Recognition of a DUF3293 Domain by a Helical Minibinder

A surface that mixes exposed hydrophobic side chains with charged ones sets a binder two tasks: to cover the nonpolar groups, and to leave the charges either paired or in water. The site studied here, on a DUF3293 domain-containing protein from Verrucomicrobiota, posed both to an 83-residue minibinder. Every structure and binding outcome below was computed, and none was measured.

Target sequence: MDDAELKLFASTVFLGEPLPANWPASFVIINAWETTGETWPLERNQAADEALRQALERVGLRHHRVTGASPDLVHQEPSWAVDMSKESADELADHFLQVAFFAVEQGTLFVVPTGLPEAAVPLGPWSDRLR

Starting binder: SLTPEQLLQLFARFFAEKQGMTLEEALEEAKKTATPEERAQLERVLAGEITDPREIVALLRAYLQKQPEIAEAYMRFAAERFQ

Predicted complex (target, then binder):
Amino acid sequence: MDDAELKLFASTVFLGEPLPANWPASFVIINAWETTGETWPLERNQAADEALRQALERVGLRHHRVTGASPDLVHQEPSWAVDMSKESADELADHFLQVAFFAVEQGTLFVVPTGLPEAAVPLGPWSDRLR
Amino acid sequence: SLTPEQLLQLFARFFAEKQGMTLEEALEEAKKTATPEERAQLERVLAGEITDPREIVALLRAYLQKQPEIAEAYMRFAAERFQ
């Protein structure tokens, strides 16, 4: 993951309804939206997002809609907060061709490079990224 | 969750079952759209100099990102097998 990609992840804010009160303290945020390097048509991204949702449903992973966005809110990518380990999320992010995903641990947001979960980079308090 | 070796095996199965290619053929095909840096790494993989499944998977992922139709097929294939 290069510096430009890290800057994009480091600036991400999150939109949507609050997570449920009983949501786990450790979770991940994954999407299937392809905009890194090449922007796919809307319909393809919507189909990929639905495929991700269906995979989560099939295996019984608790998930909740969240939308990652640029700070000006112009660019938005539908995503899923998922009750799963960083290691399992790494596999799923790879299946959906994502170069990175987010993890929240003990209230701290991390960007996690796909294939290198040990190289996760802290981004500060998760709560500071909510809009 | 899959080990890096198992992830590479999943790619190999995808290319064989859905694209009619061996993994070696897929890596050769990936060179056609690779950046100079990616191409150098692909050549080292094909020469047996890079054997790390994580590095090979990353190169195949980069290839698929440049091939929307194949990528969509891969995502469907992998998602159906996710446990």

In the starting model, the binder's fifth helix lay along target Trp40, Ala48, His95, Phe96 and Leu97. Just beyond that helix, binder Phe82 sat among target Val59, Glu91, Leu92 and His95. Salt bridges joined binder Arg61 to target Asp94 and binder Glu72 to target Arg44. Each mutant was made from, and compared with, the best design so far, called the baseline.

1. With Q65E and E69Y, predicted affinity fell far below the baseline. Binder Gln65, in helix 4, had hydrogen-bonded to the backbone of target Leu97, while Glu69, in helix 5, only grazed target Arg44. The mutant could not be placed reliably on the target. Glutamate lacks the amide donor of glutamine, which may have cost the backbone bond, although the tyrosine could also have contributed.

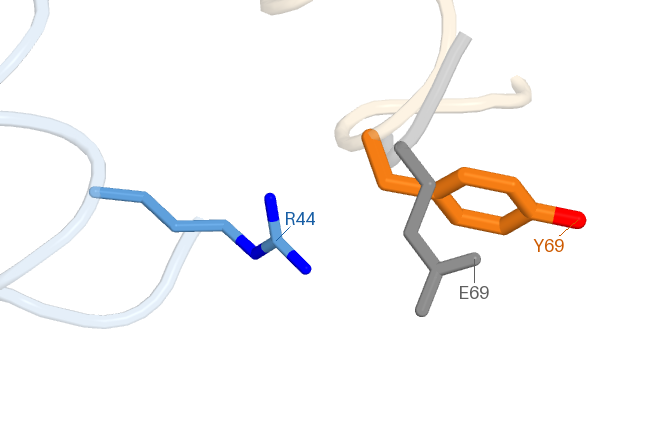
E69Y near target Arg44, overlaid on the baseline pose, with the old side chain gray, the new one orange and target residues blue. The close-ups each come from a single predicted structure, whose polar contacts are dashed; a bond that most other predictions lack is treated as absent in the text.

2. With R54V and K66F, the binder was predicted to hold the target much less firmly. Both helix 4 residues had been peripheral, Arg54 brushing target Gly115 and Leu116, and Lys66 brushing target Glu38. No dependable complex emerged. Such light contacts hardly explained the loss, though removing positive charges may have weakened attraction to an acidic target.

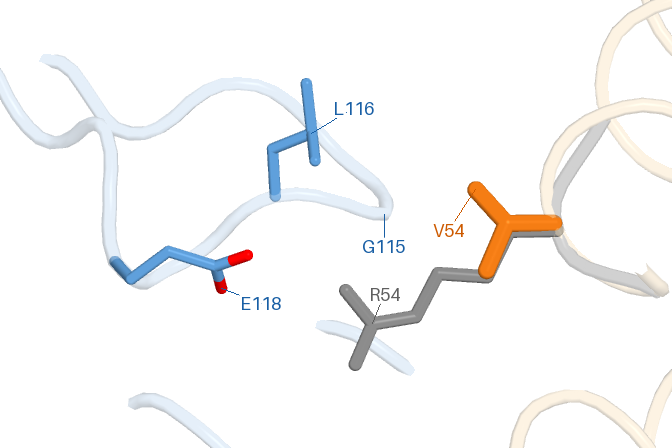
R54V overlaid on the baseline pose, with target Gly115, Leu116 and Glu118.

3. The M75Q, A79S mutant was modelled as a far better binder and became the baseline. In helix 5, Met75 had rested against target Trp40, Ala48, Phe96 and Leu97, whereas glutamine kept only Phe96 and Leu97. Binder Ser79, like the alanine before it, touched target Phe96 and hydrogen-bonded through its backbone to target Arg58. The contacts did not account for the gain. Polar groups may have suited this stretch better, but neither replacement could be credited alone.

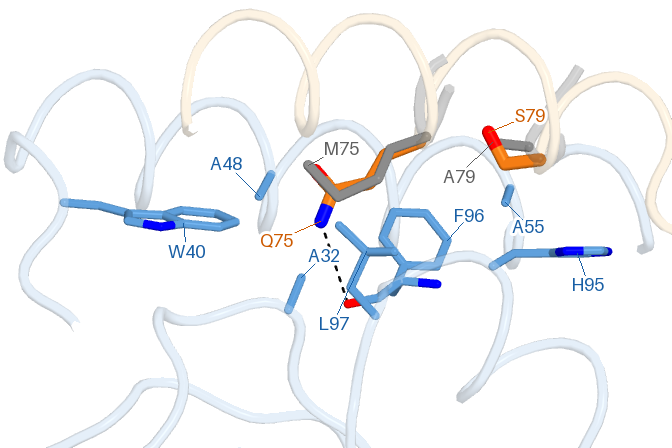
M75Q and A79S with target Trp40, Ala48, Phe96, Leu97 and their neighbours.

4. The replacements E72L and S79L made the computed hold much looser. Binder Leu72 exchanged the salt bridge for packing against target Arg44, Ala47 and Ala48, and Leu79 left target Phe96 for Ala51, Leu52 and Ala55. Binder Gln75 gained a hydrogen bond to target Thr35, but binder Leu2 and Gln65 lost their hydrogen bonds to the target. These distant losses suggested that the leucines had shifted the binder's seating.

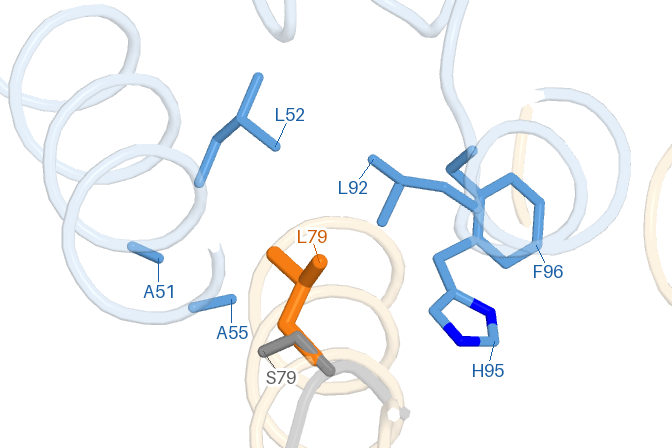
S79L with target Ala51, Leu52, Ala55, Leu92, His95 and Phe96.

5. L2R and Q6E produced tighter predicted binding, and both were carried forward. In the binder's N-terminal loop, Arg2 preserved leucine's packing and backbone hydrogen bond with target Glu91 and added a salt bridge to it. Position 6, in helix 1, had no lasting contact before or after. Binder Arg61 gained packing against target Asp94, while binder Lys66 and Gln75 drew away from target Glu38 and Leu97, respectively. The new ion pair was the likeliest benefit, since arginine can supply a charge while its aliphatic stem still packs.

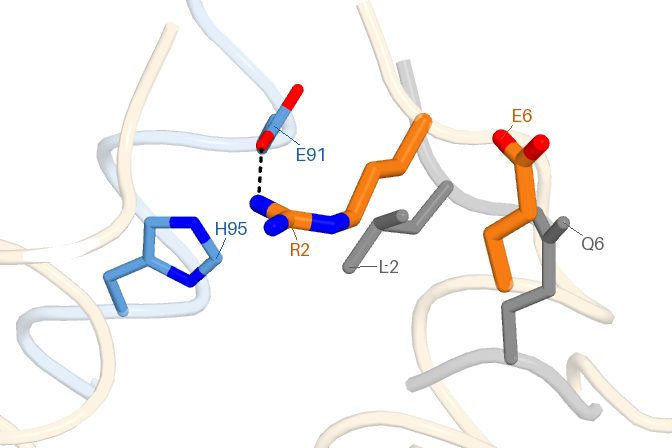
L2R and Q6E with target Glu91 and His95.

6. After R44A and S79A, predicted affinity was greatly diminished. The binder's own residue 44, in helix 3, had no persistent target contact in either form. Binder Ala79 kept serine's contacts with target Arg58 and Phe96. Binder Gln75 regained target Leu97, but Arg61 lost its packing against target Asp94. The result was consistent with a useful serine hydroxyl, although the lost arginine might have mattered to the binder's fold or charge.

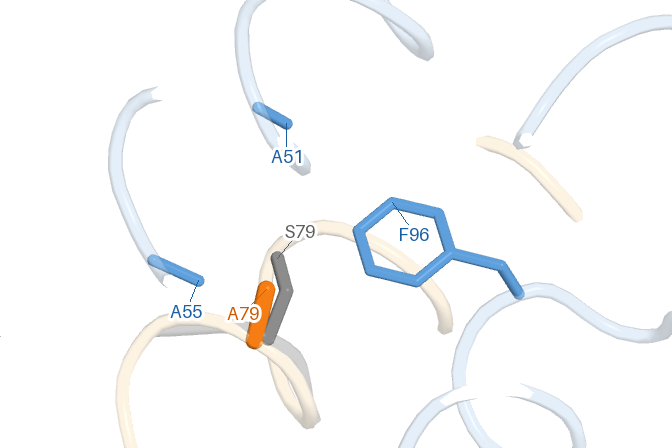
S79A with target Ala51, Ala55 and Phe96.

7. With F11K and F82W, the modelled binder held the target far less firmly. Binder Phe11, in helix 1, had only skimmed target Asp94, whereas Phe82 had occupied a pocket formed by target Val59, Leu61, Glu91, Leu92 and His95. The mutant's placement was uncertain, so this result alone could not distinguish the effect of a new charge from that of a larger ring.

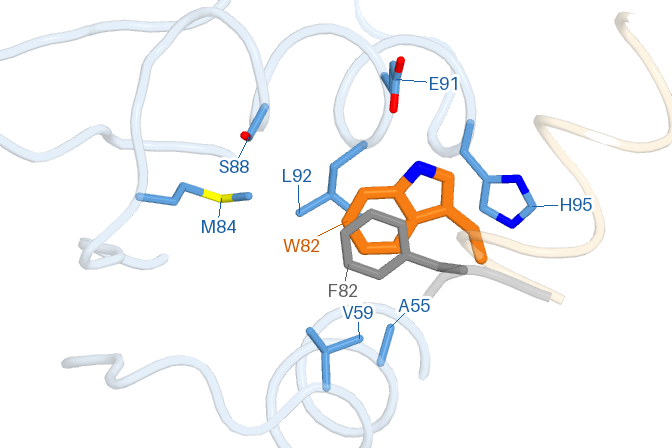
F82W with target Val59, Met84, Glu91, Leu92, His95 and nearby residues.

8. The A16E, F82W mutant was predicted to be a much worse binder than the baseline. Position 16, in helix 1, had no stable target contact with either side chain. Binder Trp82 kept the pocket contacts and also reached target Ala55 and Met84. Hydrogen bonds appeared from binder Arg2 to target His95 and from Gln75 to the backbone of target Phe96, while binder Arg61 ceased to pack against target Asp94. The added contacts brought no net benefit, perhaps because the indole crowded the pocket.

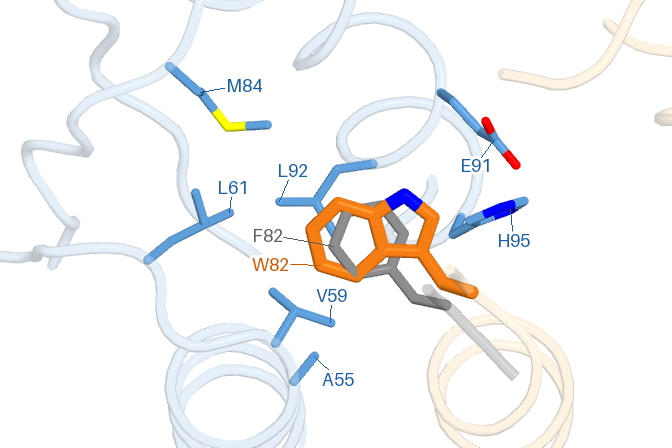
F82W with target Ala55, Val59, Leu61, Met84, Glu91, Leu92 and His95.

9. The effect of F11L and F82P was a far looser computed hold, with no well-defined bound arrangement. Binder Phe11 had made little contact with target Asp94, so the pocket position was the more plausible cause. Proline has little of phenylalanine's reach and also restricts the backbone, and it would probably have left target Val59 and Leu92 poorly covered.

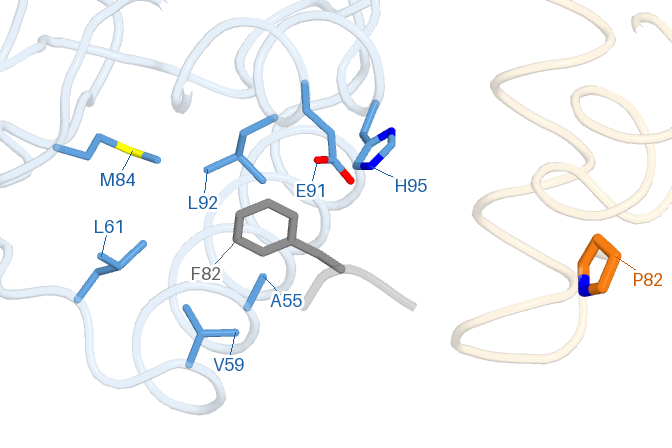
F82P overlaid on the baseline pose, with target residues including Val59, Leu61, Leu92 and His95.

10. Q75H and S79A gave much looser predicted binding than the baseline. By this stage binder Gln75 hydrogen-bonded to target Thr35 and, like Ser79, lay against target Phe96. The mutant model was too uncertain to assign contacts. A rigid imidazole may not have reproduced the reach of the flexible amide, and removal of the serine hydroxyl had again accompanied a large loss.

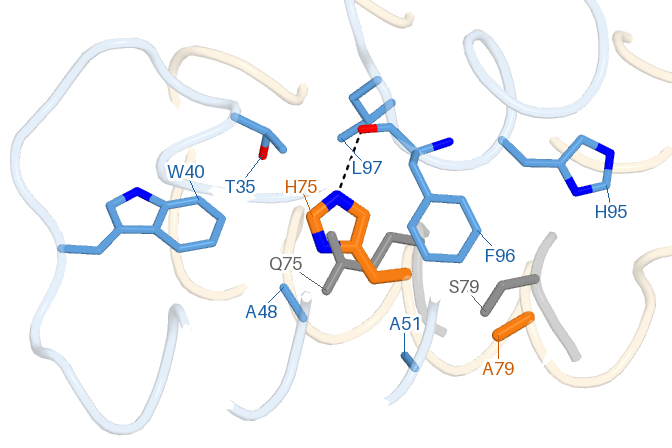
Q75H and S79A with target Thr35, Trp40, Phe96, Leu97 and their neighbours.

11. With S1F and S79T, expected affinity dropped sharply. The binder's terminal serine had lightly touched target Glu87, Ser88 and Glu91, and phenylalanine now lay against Met84 and Ser88. Binder Thr79 retained the contacts with target Arg58 and Phe96, while binder Phe11 and Tyr74 gained contacts with target Asp94. None of this explained the decline. Threonine's branched side chain, which helices accommodate poorly, was one possible cause.

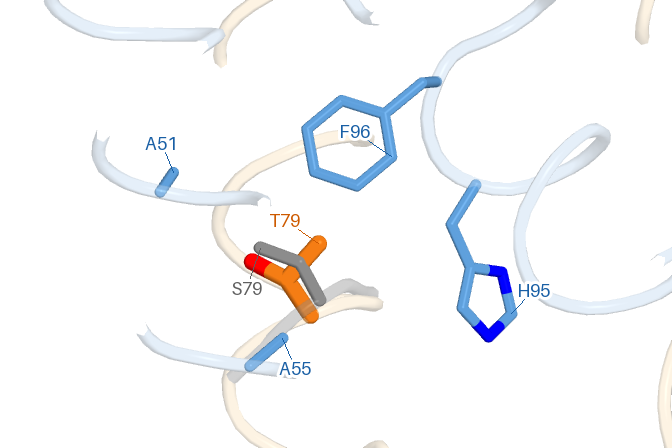
S79T with target Ala51, Ala55, His95 and Phe96.

12. Carrying L7F and F82S, the binder was predicted to grip the target far less firmly, and its position became uncertain. Binder Leu7, in helix 1, had sat at the fringe of target Glu91, Asp94 and His95, where a ring may have been too bulky. Serine at binder position 82 was presumably too small and polar to fill phenylalanine's pocket.

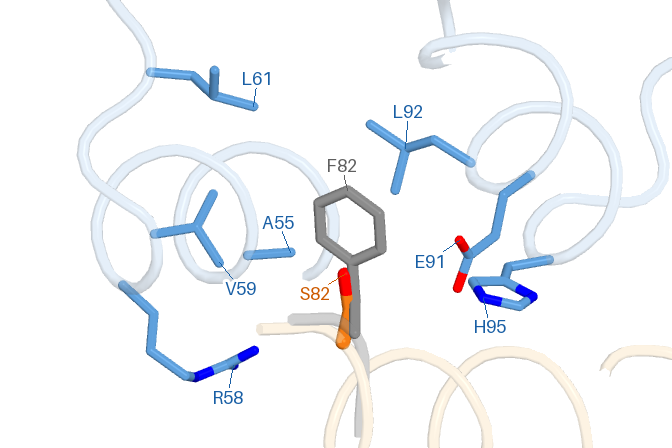
F82S overlaid on the baseline pose, with target residues including Val59, Glu91, Leu92 and His95.

13. The P68Y, F82Y mutant was computed to be a far poorer binder. Binder Pro68, early in helix 5, had rested on target Thr36, and Phe82 had filled its pocket. No trustworthy pose was obtained for the mutant. Extra bulk beside target Thr36, or the cost of burying a hydroxyl in a largely nonpolar pocket, could each have been responsible.

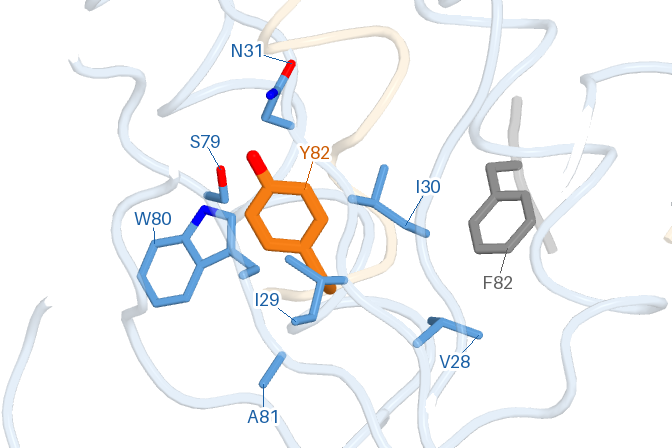
F82Y overlaid on the baseline pose, with target Val28 to Asn31 and target Ser79 to Ala81.

14. The changes V57I and E72M loosened the predicted hold. In helix 4, isoleucine remained as marginal to target Asp94 as valine had been. Binder Met72 spread over target Trp40, Arg44 and Ala47 but gave up the salt bridge, and binder Arg61 lost its packing against target Asp94. As in mutant 4, nonpolar contact appeared a poor substitute for a carboxylate opposite target Arg44.

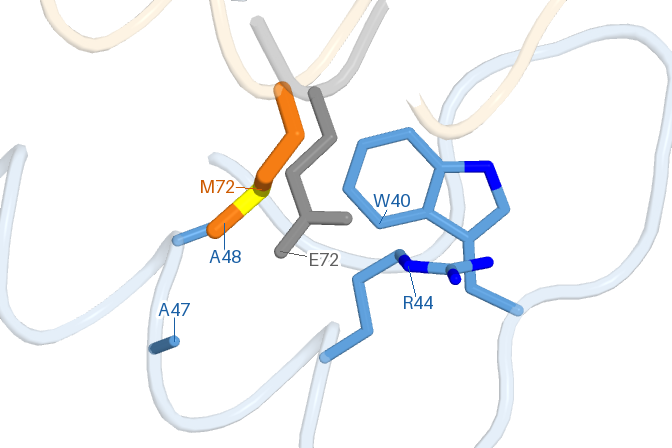
E72M with target Trp40, Arg44, Ala47 and Ala48.

15. Y74F and Q83N produced far weaker modelled binding, without a reliable docking geometry. Binder Tyr74, in helix 5, had lain across target His95 and Leu97, while the terminal Gln83 scarcely met target Val59. Phenylalanine preserved the ring, so the hydroxyl may have mattered, although it had no steady hydrogen bond to the target in the baseline and the terminal replacement could not be excluded.

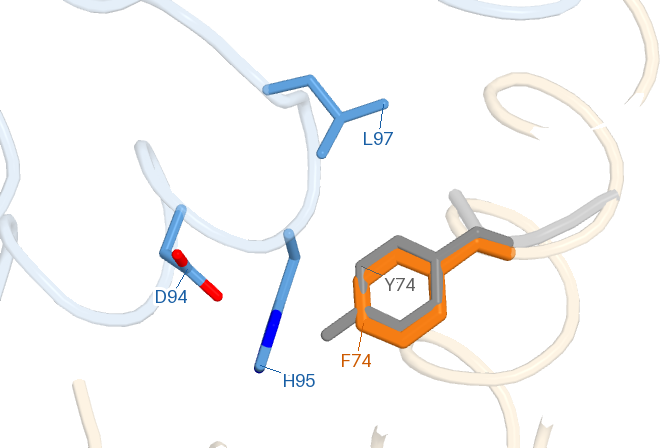
Y74F overlaid on the baseline pose, with target Asp94, His95 and Leu97.

16. Following L10I and L64Y, computed affinity was much reduced. Binder Leu10, in helix 1, had glanced off target His95, and Leu64, in helix 4, had made an aliphatic contact with target Leu97. The mutant found no convincing position. Tyrosine may have overfilled the space beside Leu97, or isoleucine may have disturbed the binder's own helix packing.

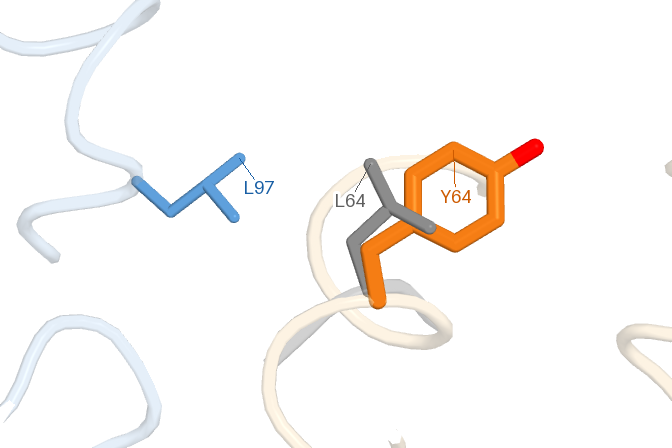
L64Y overlaid on the baseline pose, with target Leu97.

17. With F82W and Q83E, the binder was expected to hold the target much less firmly. Tryptophan again extended to target Ala55 and Met84, and binder Arg61 again lost its packing against target Asp94. Binder Glu83 gave up glutamine's faint contact with target Val59. Trp82 had now fared badly alongside three different replacements, which pointed to the larger ring as the shared liability.

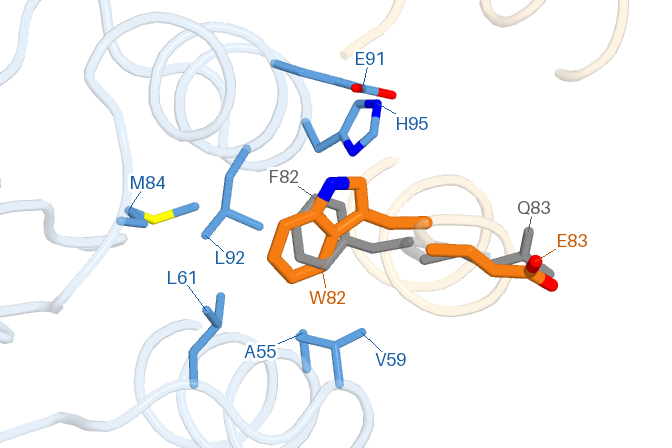
F82W and Q83E with target Ala55, Val59, Leu61, Met84, Glu91, Leu92 and His95.

18. The F11K, A16E mutant was predicted to be a better binder and became the baseline. Binder Lys11 formed a salt bridge with target Asp94, which phenylalanine had only brushed, while position 16 still made no lasting contact. Binder Gln75 gained a hydrogen bond to the backbone of target Phe96 and packing against Leu97. Charge pairing was the most direct explanation, though it was not isolated. Both replacements had appeared with F82W, in mutants 7 and 8, where the tryptophan had probably masked any benefit.

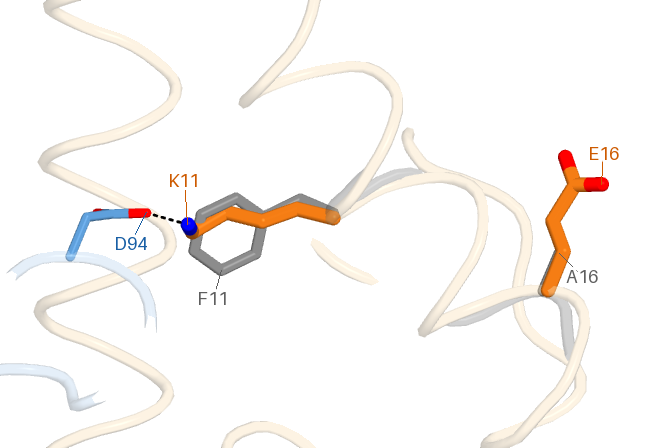
F11K and A16E with target Asp94.

Mutant 18 was the best design overall. It carried L2R, Q6E, F11K, A16E, M75Q and A79S, had a confidently modelled interface, and was predicted to bind far better than the starting binder.

Final binder: SRTPEELLQLKARFFEEKQGMTLEEALEEAKKTATPEERAQLERVLAGEITDPREIVALLRAYLQKQPEIAEAYQRFASERFQ

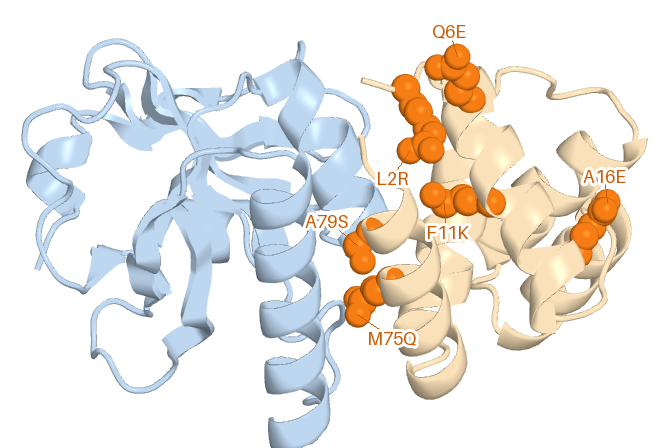
The final complex, with the target pale blue, the binder pale orange and side chains that differ from the start as orange spheres.

For this target, the predictions favored a nonpolar centre of closely matched size. The binder supplied Phe82 to the pocket of target Val59, Glu91, Leu92 and His95, Leu64 and Tyr74 to target Leu97, and the small Ala71 and Ala78 to target Trp40 and His95, respectively. Beside target Phe96, the preferred binder combination was a flexible amide, Gln75, with a small polar residue, Ser79. Another binder amide, Gln65, bonded to the backbone of target Leu97.

Around this centre the predictions favored complementary charges: binder Arg2 opposite target Glu91, Lys11 and Arg61 opposite target Asp94, Arg54 opposite target Glu118, and Glu72 opposite target Arg44. They disfavored mutants with tryptophan, tyrosine, proline or serine at binder position 82, leucine or threonine at 79, a large ring at 64, or a hydrophobic residue in place of the charge at 54 or 72. Because replacements came in pairs, these preferences remained inferences, but pairing the target's charges generally served predicted binding better than adding hydrophobic bulk.